A helical minibinder against a nuclear transport factor 2 family protein

The starting design is a 63-residue minibinder whose two helices, joined by a loop, both lie against the target, a nuclear transport factor 2 family protein from Actinomycetes. All structures and binding effects here are computed, not measured.

Target sequence: MPDIDELARGYLASWNESDPAARRALVDALWTDDARYADPIVSADGRQAIEDVMATAQRRFPGLVYRPAGKVDAHRHAARLTWELAPPGGPAVIIGLAVLITARDRLHRVYGFLDPVPVPVPVPVALPVGVSTAVPATAPATVPTGTLHQELNVDP

Starting design: MRSREREREREEKKKILRAIIKRLERDMEEIASSPDPGSPSSQLEYNILLRLYKYVKPQLENV

Co-folded model of the target and the binder:
């Protein structure tokens, strides 16, 4: 029966696993079947969606690996894990924190945070809103379909 | 370690951040010039990229 430190190590290993079948096997072993993941970028409900988030992250950050940055801080069913995304042996490029909440000895809810917190910046290119619209581009301020509701659904 | 080594690490981090930013900008531009940029799937992908861009872009200033 894995303890929280073992779950935290497996959590990071799944983000680093490049083989889709092996990554899905890690997700199946480590997460409950009704698990949810949310961070400032995306959210995911269920094991398949969670694995898809990990696969997408690998395509976006080629050559970078997730590594622990300090001790796992845990109590009973909750843990805080600080991590770094970096080239192997290189300087940390992205630093984040994950709050891991367990149920039935598996990851049940995970909430990610990125450091430093993002600030507003000019949109590099707005989505076209059709050739006839006179209204300024609204896409950068638009809440993605369905994502926000998933992020707020906390159900231990 | 020496100040030259810290300077090398800062430059390596800047290089990686610039590459990530450039890729995000390119991907957003590709969606904006695609055949159906207003589709639900294009809007979803664009907004994910934009959220990541808002996180990464300011970090380059702080290296």
């Amino acid at each position: 029966m894995p303890d929280i430190d073992e779950l935290a190590r497996g959590y990071l290993a799944s983000w680093n696993e490049s083989d889709p079948a092996a990554r899905r096997a890690l997700v199946d072993a480590l997460w409950t079947d009704d698990a949810r993941y949310a961070d400032p970028i995306v959210s995911a409900d269920g094991r398949q969606a969670i694995e898809d988030v990990m696969a997408t992250a690998q395509r976006r950050f080629p050559g970078l690996v997730y590594r622990p940055a300090g001790k796992v801080d845990a109590h009973r069913h909750a843990a805080r894990l600080t991590w770094e995304l970096a080239p192997p042996g290189g300087p940390a490029v992205i630093i984040g924190l994950a709050v891991l909440i367990t149920a039935r000895d598996r990851l049940h809810r995970v909430y990610g945070f990125l450091d430093p917190v993002p600030v507003p910046v000019p949109v590099p290119v707005a989505l076209p809103v059709g050739v006839s619209t006179a209204v300024p581009a609204t896409a950068p301020a638009t809440v993605p379909t369905g994502t926000l509701h998933q992020e707020l659904n906390v159900d231990p | 370690m020496r100040s030259r080594e810290r300077e090398r690490e800062r430059e390596e981090k800047k290089k990686i951040l610039r590459a990530i930013i450039k890729r995000l900008e390119r991907d957003m531009e590709e969606i904006a010039s695609s055949p159906d940029p207003g589709s639900p799937s294009s809007q979803l992908e664009y907004n994910i990229l934009l959220r990541l861009y808002k996180y990464v872009k300011p970090q380059l200033e702080n290296v």

On the binder's first helix, E12, K13, I16, L17 and I20 cover a nonpolar patch formed by target F61, L64, P87, P91 and V93. On its second helix, I48, R51 and L52 sit over target I41, V42 and F61, while binder Y55 and Q59 meet the surface around target P116. Other binder residues line the target's proline- and valine-rich stretch from V119 to P128. Each variant makes a replacement in the binder and is compared with its parent, the best design so far.

R23I replaces a first-helix arginine that only grazes target R59, R60 and P62. Taken alone, this variant is predicted to bind far less tightly than the starting design. It has no reliable placement on the target. Such light contacts do not explain the loss, though a hydrophobic side chain may be unwelcome at this polar edge.

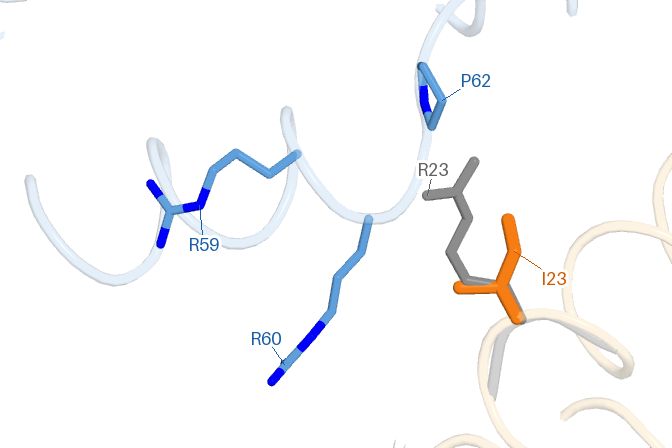
R23I beside target R59, R60 and P62, with the old side chain gray, the new one orange and target residues blue. Each close-up shows one of several predicted models, with close polar atoms joined by dashes; the text follows the consensus of the predictions, so the two can differ.

K13L changes a first-helix lysine that rests on target V93. For this binder, the replacement is expected to hinder binding severely, and the modelled complex becomes uncertain. Leucine might seem a natural partner for valine, but lysine's reach or charged tip probably matters here.

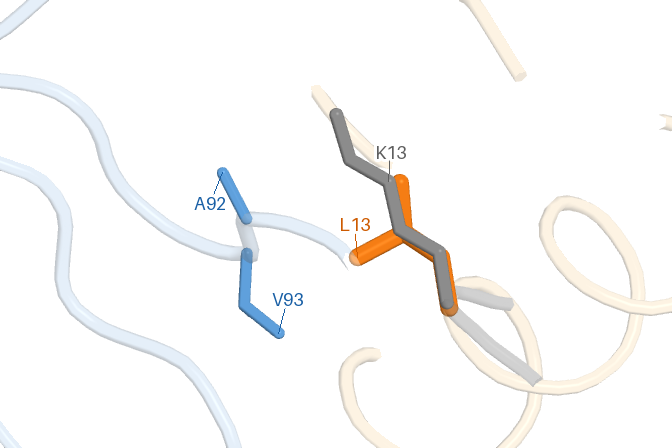
K13L with target A92 and V93.

L52I swaps the second-helix leucine lying against target I41 and F61 for its isomer. The computed call is far worse, with no trustworthy binding arrangement. Isoleucine branches next to the backbone, which may both suit the helix less and fill this space poorly.

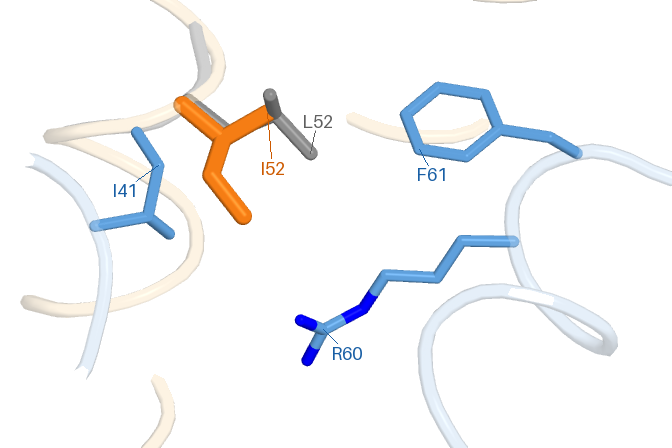
L52I with target I41, R60 and F61.

K54E reverses the charge of a second-helix residue that touches target V121. Predicted affinity decreases sharply relative to the starting design, and the binder's position is left in doubt. A contact with valine does not explain a charge preference, so the cause may lie in the binder's own electrostatics.

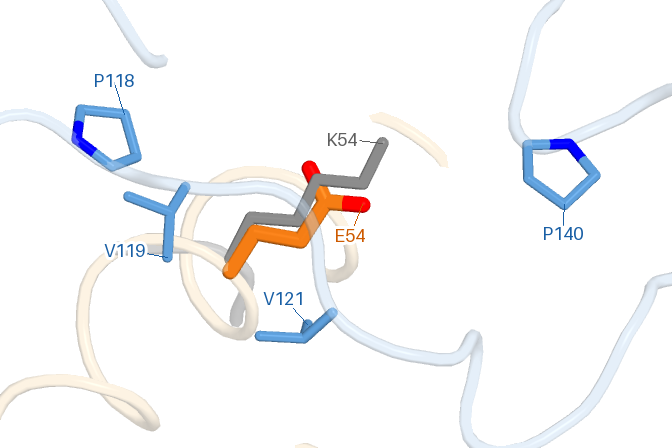
K54E with target P118, V119, V121 and P140.

L52M puts an unbranched side chain in place of the leucine on target I41 and F61. On its own, this variant is expected to bind less tightly than the starting design, although the drop is smaller than with isoleucine. Its contacts cannot be assigned with confidence. Flexible methionine may give this patch a less definite shape to fit against.

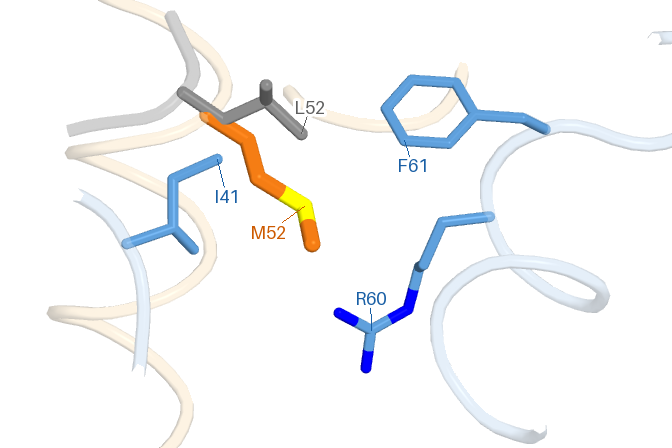
L52M with target I41, R60 and F61.

R51W replaces the second-helix arginine that leans on target I41. In the prediction, it greatly hinders binding, and no dependable complex emerges. Although its target neighbour is hydrophobic, this position may need a slender chain with a polar end.

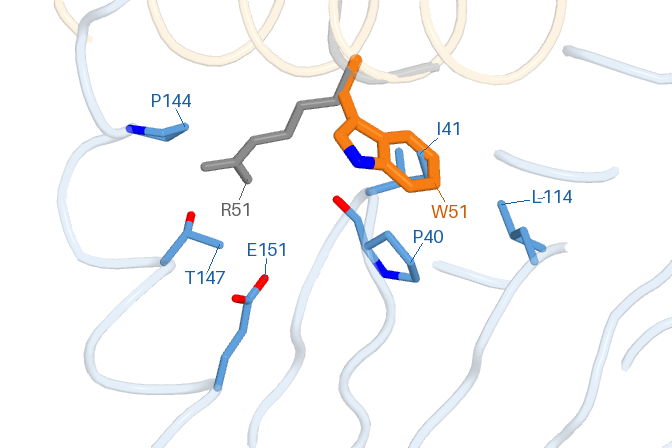
R51W with nearby target residues, including P40, I41 and L114.

Y55M removes a second-helix tyrosine that nestles against target I94, L114, D115 and P116 and hydrogen-bonds to the D115 backbone. The predicted verdict is much worse, with the binder no longer convincingly docked. Methionine has neither the broad ring nor the hydroxyl, so it probably gives up both packing and polar anchoring.

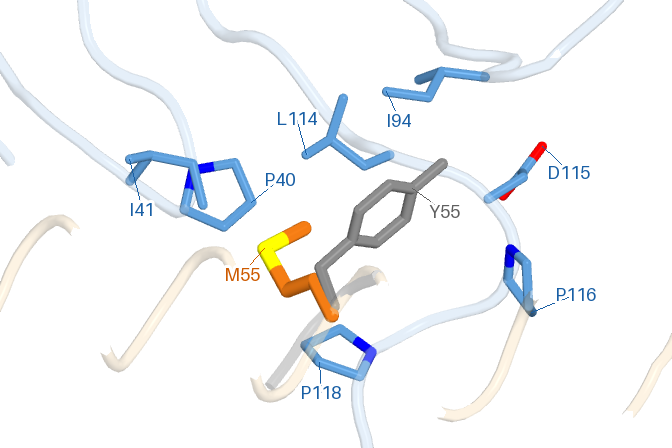
Y55M with nearby target residues, including I94, L114, D115 and P116.

I31P alters a residue late in the first helix that just brushes target L127. Modelled affinity decreases against the starting design, and the binding geometry is unclear. Proline cannot donate a backbone hydrogen bond, so a disturbed helix is a likelier cause than the loss of that faint contact.

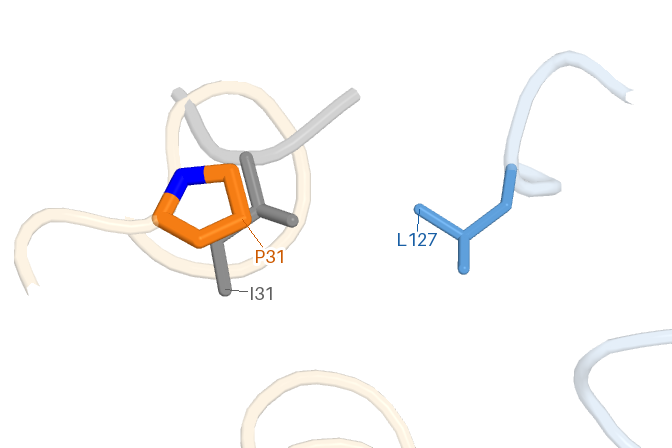
I31P with target L127.

E12I replaces the first-helix glutamate lying against target P91. By itself, it is predicted to make the binder hold far less tightly, leaving no credible placement. Glutamate may serve this position by touching the proline while keeping its charge in water, and it also favors a helix more than isoleucine does.

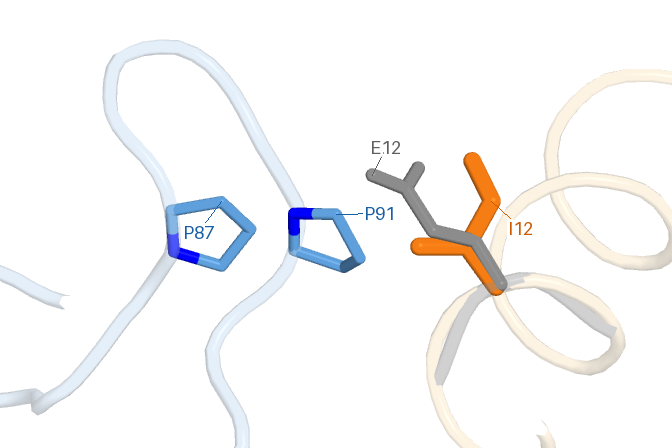
E12I with target P87 and P91.

N47R lengthens a second-helix residue that has no consistent contact with the target. For this binder, it is predicted to help binding, and it is carried forward in the best design so far. The arginine lightly touches target V131, S132 and L152, the binder shifts, and binder E25 gains a contact with target P124. The benefit may come from this repositioning, or from arginine's greater preference for helices.

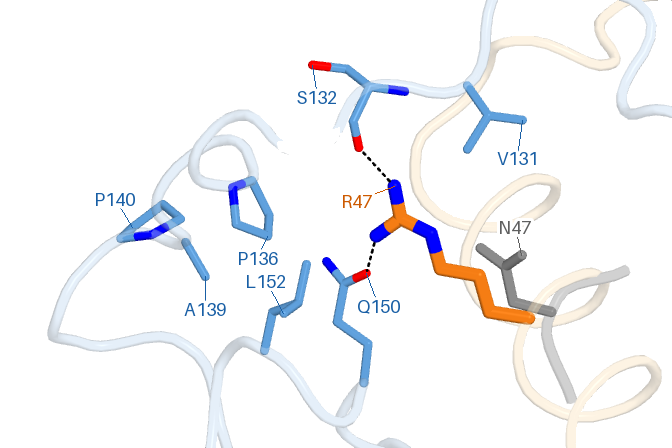
N47R with nearby target residues, including V131, S132 and L152.

R51L changes an arginine that, in the N47R design, both rests on target I41 and hydrogen-bonds to its backbone. The modelled call is far worse, and the new contacts are uncertain. With leucine and tryptophan both faring badly, hydrophobic bulk seems a poor substitute for arginine's reach and hydrogen bonding.

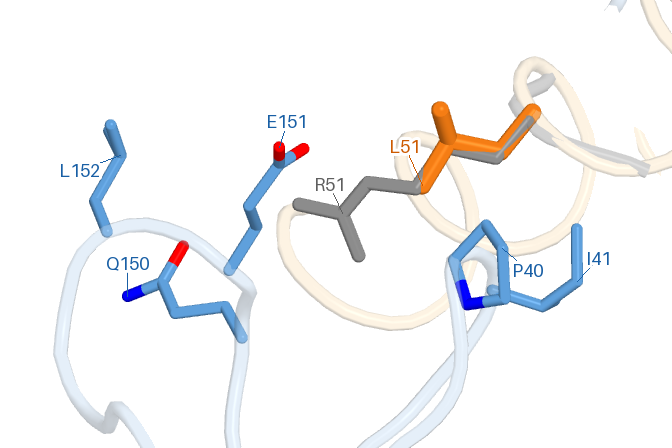
R51L with nearby target residues, including P40 and I41.

A32K puts a long, charged side chain near the end of the first helix, where alanine touches target P128. Predicted affinity is roughly maintained relative to the best design so far, and the replacement is not kept. The lysine finds no lasting partner and the binder shifts. Binder E9 picks up target P91, while binder E25 and M28 leave target P124 and binder Y46 loses its hydrogen bond to the target V125 backbone. These contacts may be minor, or the changes may cancel.

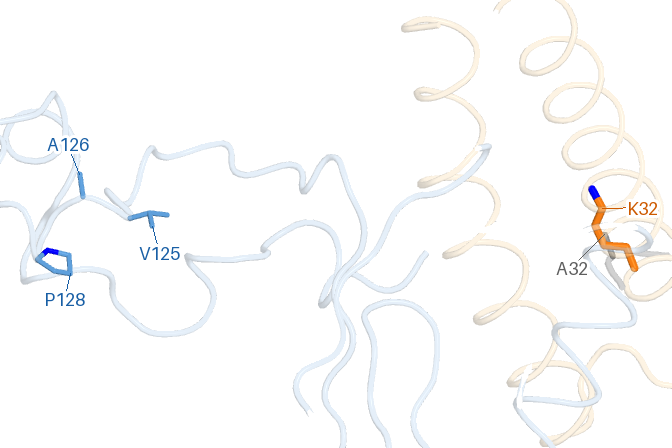
A32K with target V125, A126 and P128.

K13R exchanges the lysine on target V93 for another long, positive residue. Taken alone, this variant is expected to bind about as tightly as the best design so far, so lysine stays. The arginine lies against target P91 and hydrogen-bonds to the backbone of target A92, and binder Y55 gains a contact with target V117. Set beside K13L, this suggests that length and charge matter more than the exact contact.

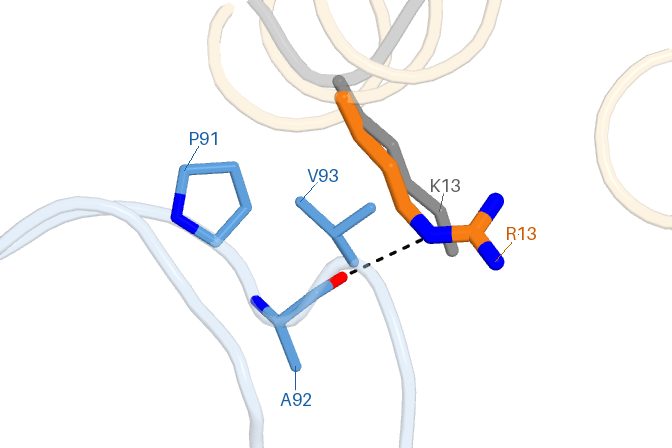
K13R with target P91, A92 and V93.

R23W places a large aromatic ring where arginine skims target R59 and R60. It is computed to hinder binding heavily, and the binder cannot be placed with any certainty. As with isoleucine, the sparse contacts offer little explanation, but two unlike hydrophobic residues both point to a need for polarity here.

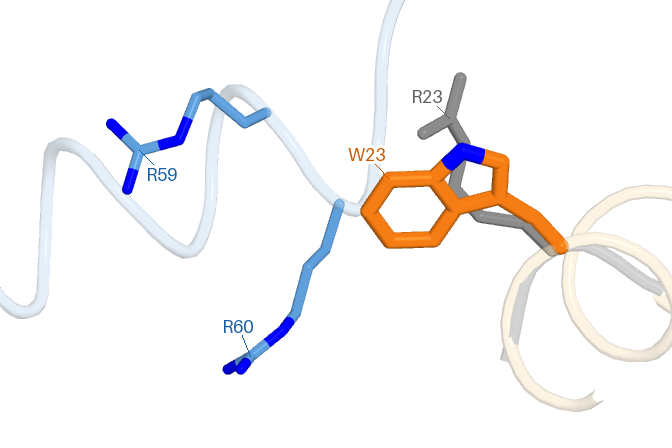
R23W with target R59 and R60.

L52W enlarges the leucine that sits on target I41 and F61. The predicted call is better, making N47R+L52W the best design so far. Tryptophan keeps both partners and also reaches target R60, I94 and L114, while binder E25 parts from target P124 and binder K57 from target V121. The broad, rigid ring probably fills a mostly hydrophobic site that leucine, isoleucine and methionine cover only in part.

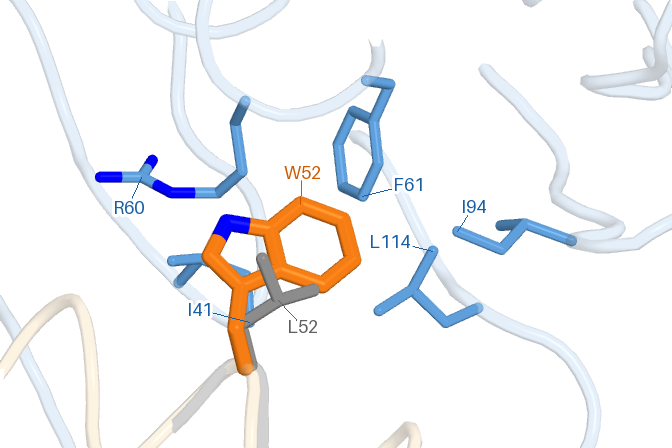
L52W with target I41, R60, F61, I94 and L114.

D27E adds one carbon to a first-helix aspartate that has no regular partner on the target. Computed affinity stays about level with the best design so far, and aspartate is retained. The glutamate forms a salt bridge with target R60, and as the binder shifts, its R23 meets target R60 and its Y46 settles on target V125. A surface salt bridge may gain little more than it costs to strip water from the charges.

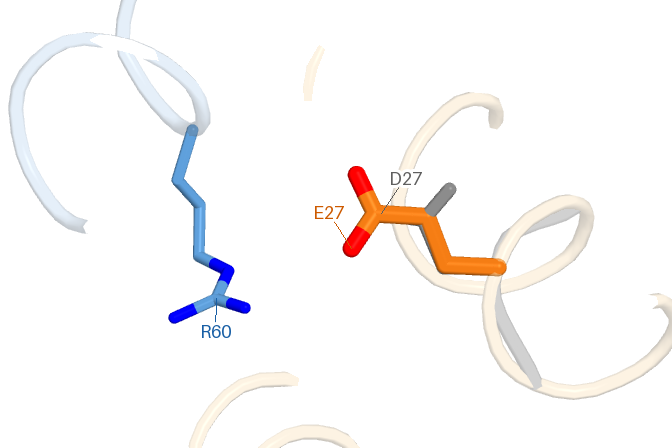
D27E with target R60.

E9D shortens a glutamate early in the first helix that now touches target P91. On its own, this variant is predicted to bind about as tightly as the best design so far, and it is not adopted. Aspartate keeps the same contact and charge, which suggests that the extra length matters little.

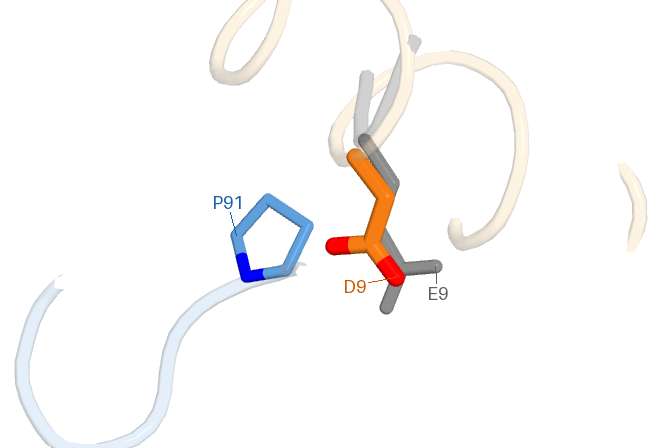
E9D with target P91.

V56L changes a second-helix valine that makes no persistent contact with the target. Predicted affinity increases over the best design so far, and the replacement is kept. Leucine reaches target I94, and the binder takes up a different pose. The longer side chain probably extends the hydrophobic packing beside binder W52 and may also favor the helix, though the changed pose makes the cause hard to isolate.

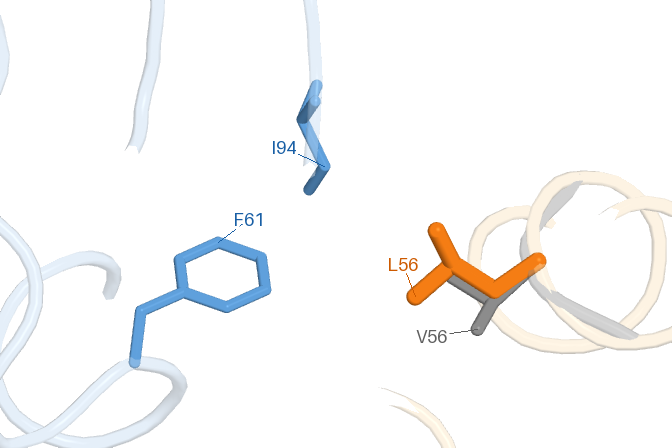
V56L with target F61 and I94.

The best design overall is N47R+L52W+V56L. It is predicted to bind far better than the starting design, and its interface is modelled with confidence.

Final design: MRSREREREREEKKKILRAIIKRLERDMEEIASSPDPGSPSSQLEYRILLRWYKYLKPQLENV

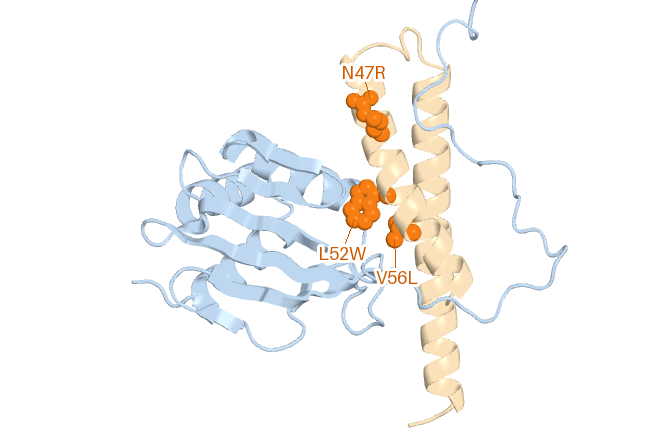
The whole final complex, with the target pale blue, the binder pale orange and the N47R, L52W and V56L side chains as orange spheres.

The predictions favor a binder that covers the target's hydrophobic surface around I41, F61, V93, I94 and L114. On the binder's second helix, this means tryptophan at 52 to span the site, leucine at 56 to reach target I94, and tyrosine at 55 to lie along target L114 to P116 and bond to the D115 backbone. Arginine is favored at binder position 51, where it bonds to the target I41 backbone, and at 47, where its benefit may be indirect. Binder I16, L17, I20 and I48 supply nonpolar contacts in both the starting and final designs, though no variant tests them.

Around that core, the predictions favor charged binder residues: glutamate at 12, lysine or arginine at 13, arginine at 23, lysine at 54, and either acid at 9 and 27. Contacts with the target's proline-rich tail look less dependable, since binder P37 and Y46 start near target V125 to P128 and end near target T142 and V143. The changes to avoid in the binder are hydrophobic replacements at 12, 13, 23 and 51, charge reversal at 54, proline at 31, isoleucine or methionine at 52, and loss of the tyrosine at 55.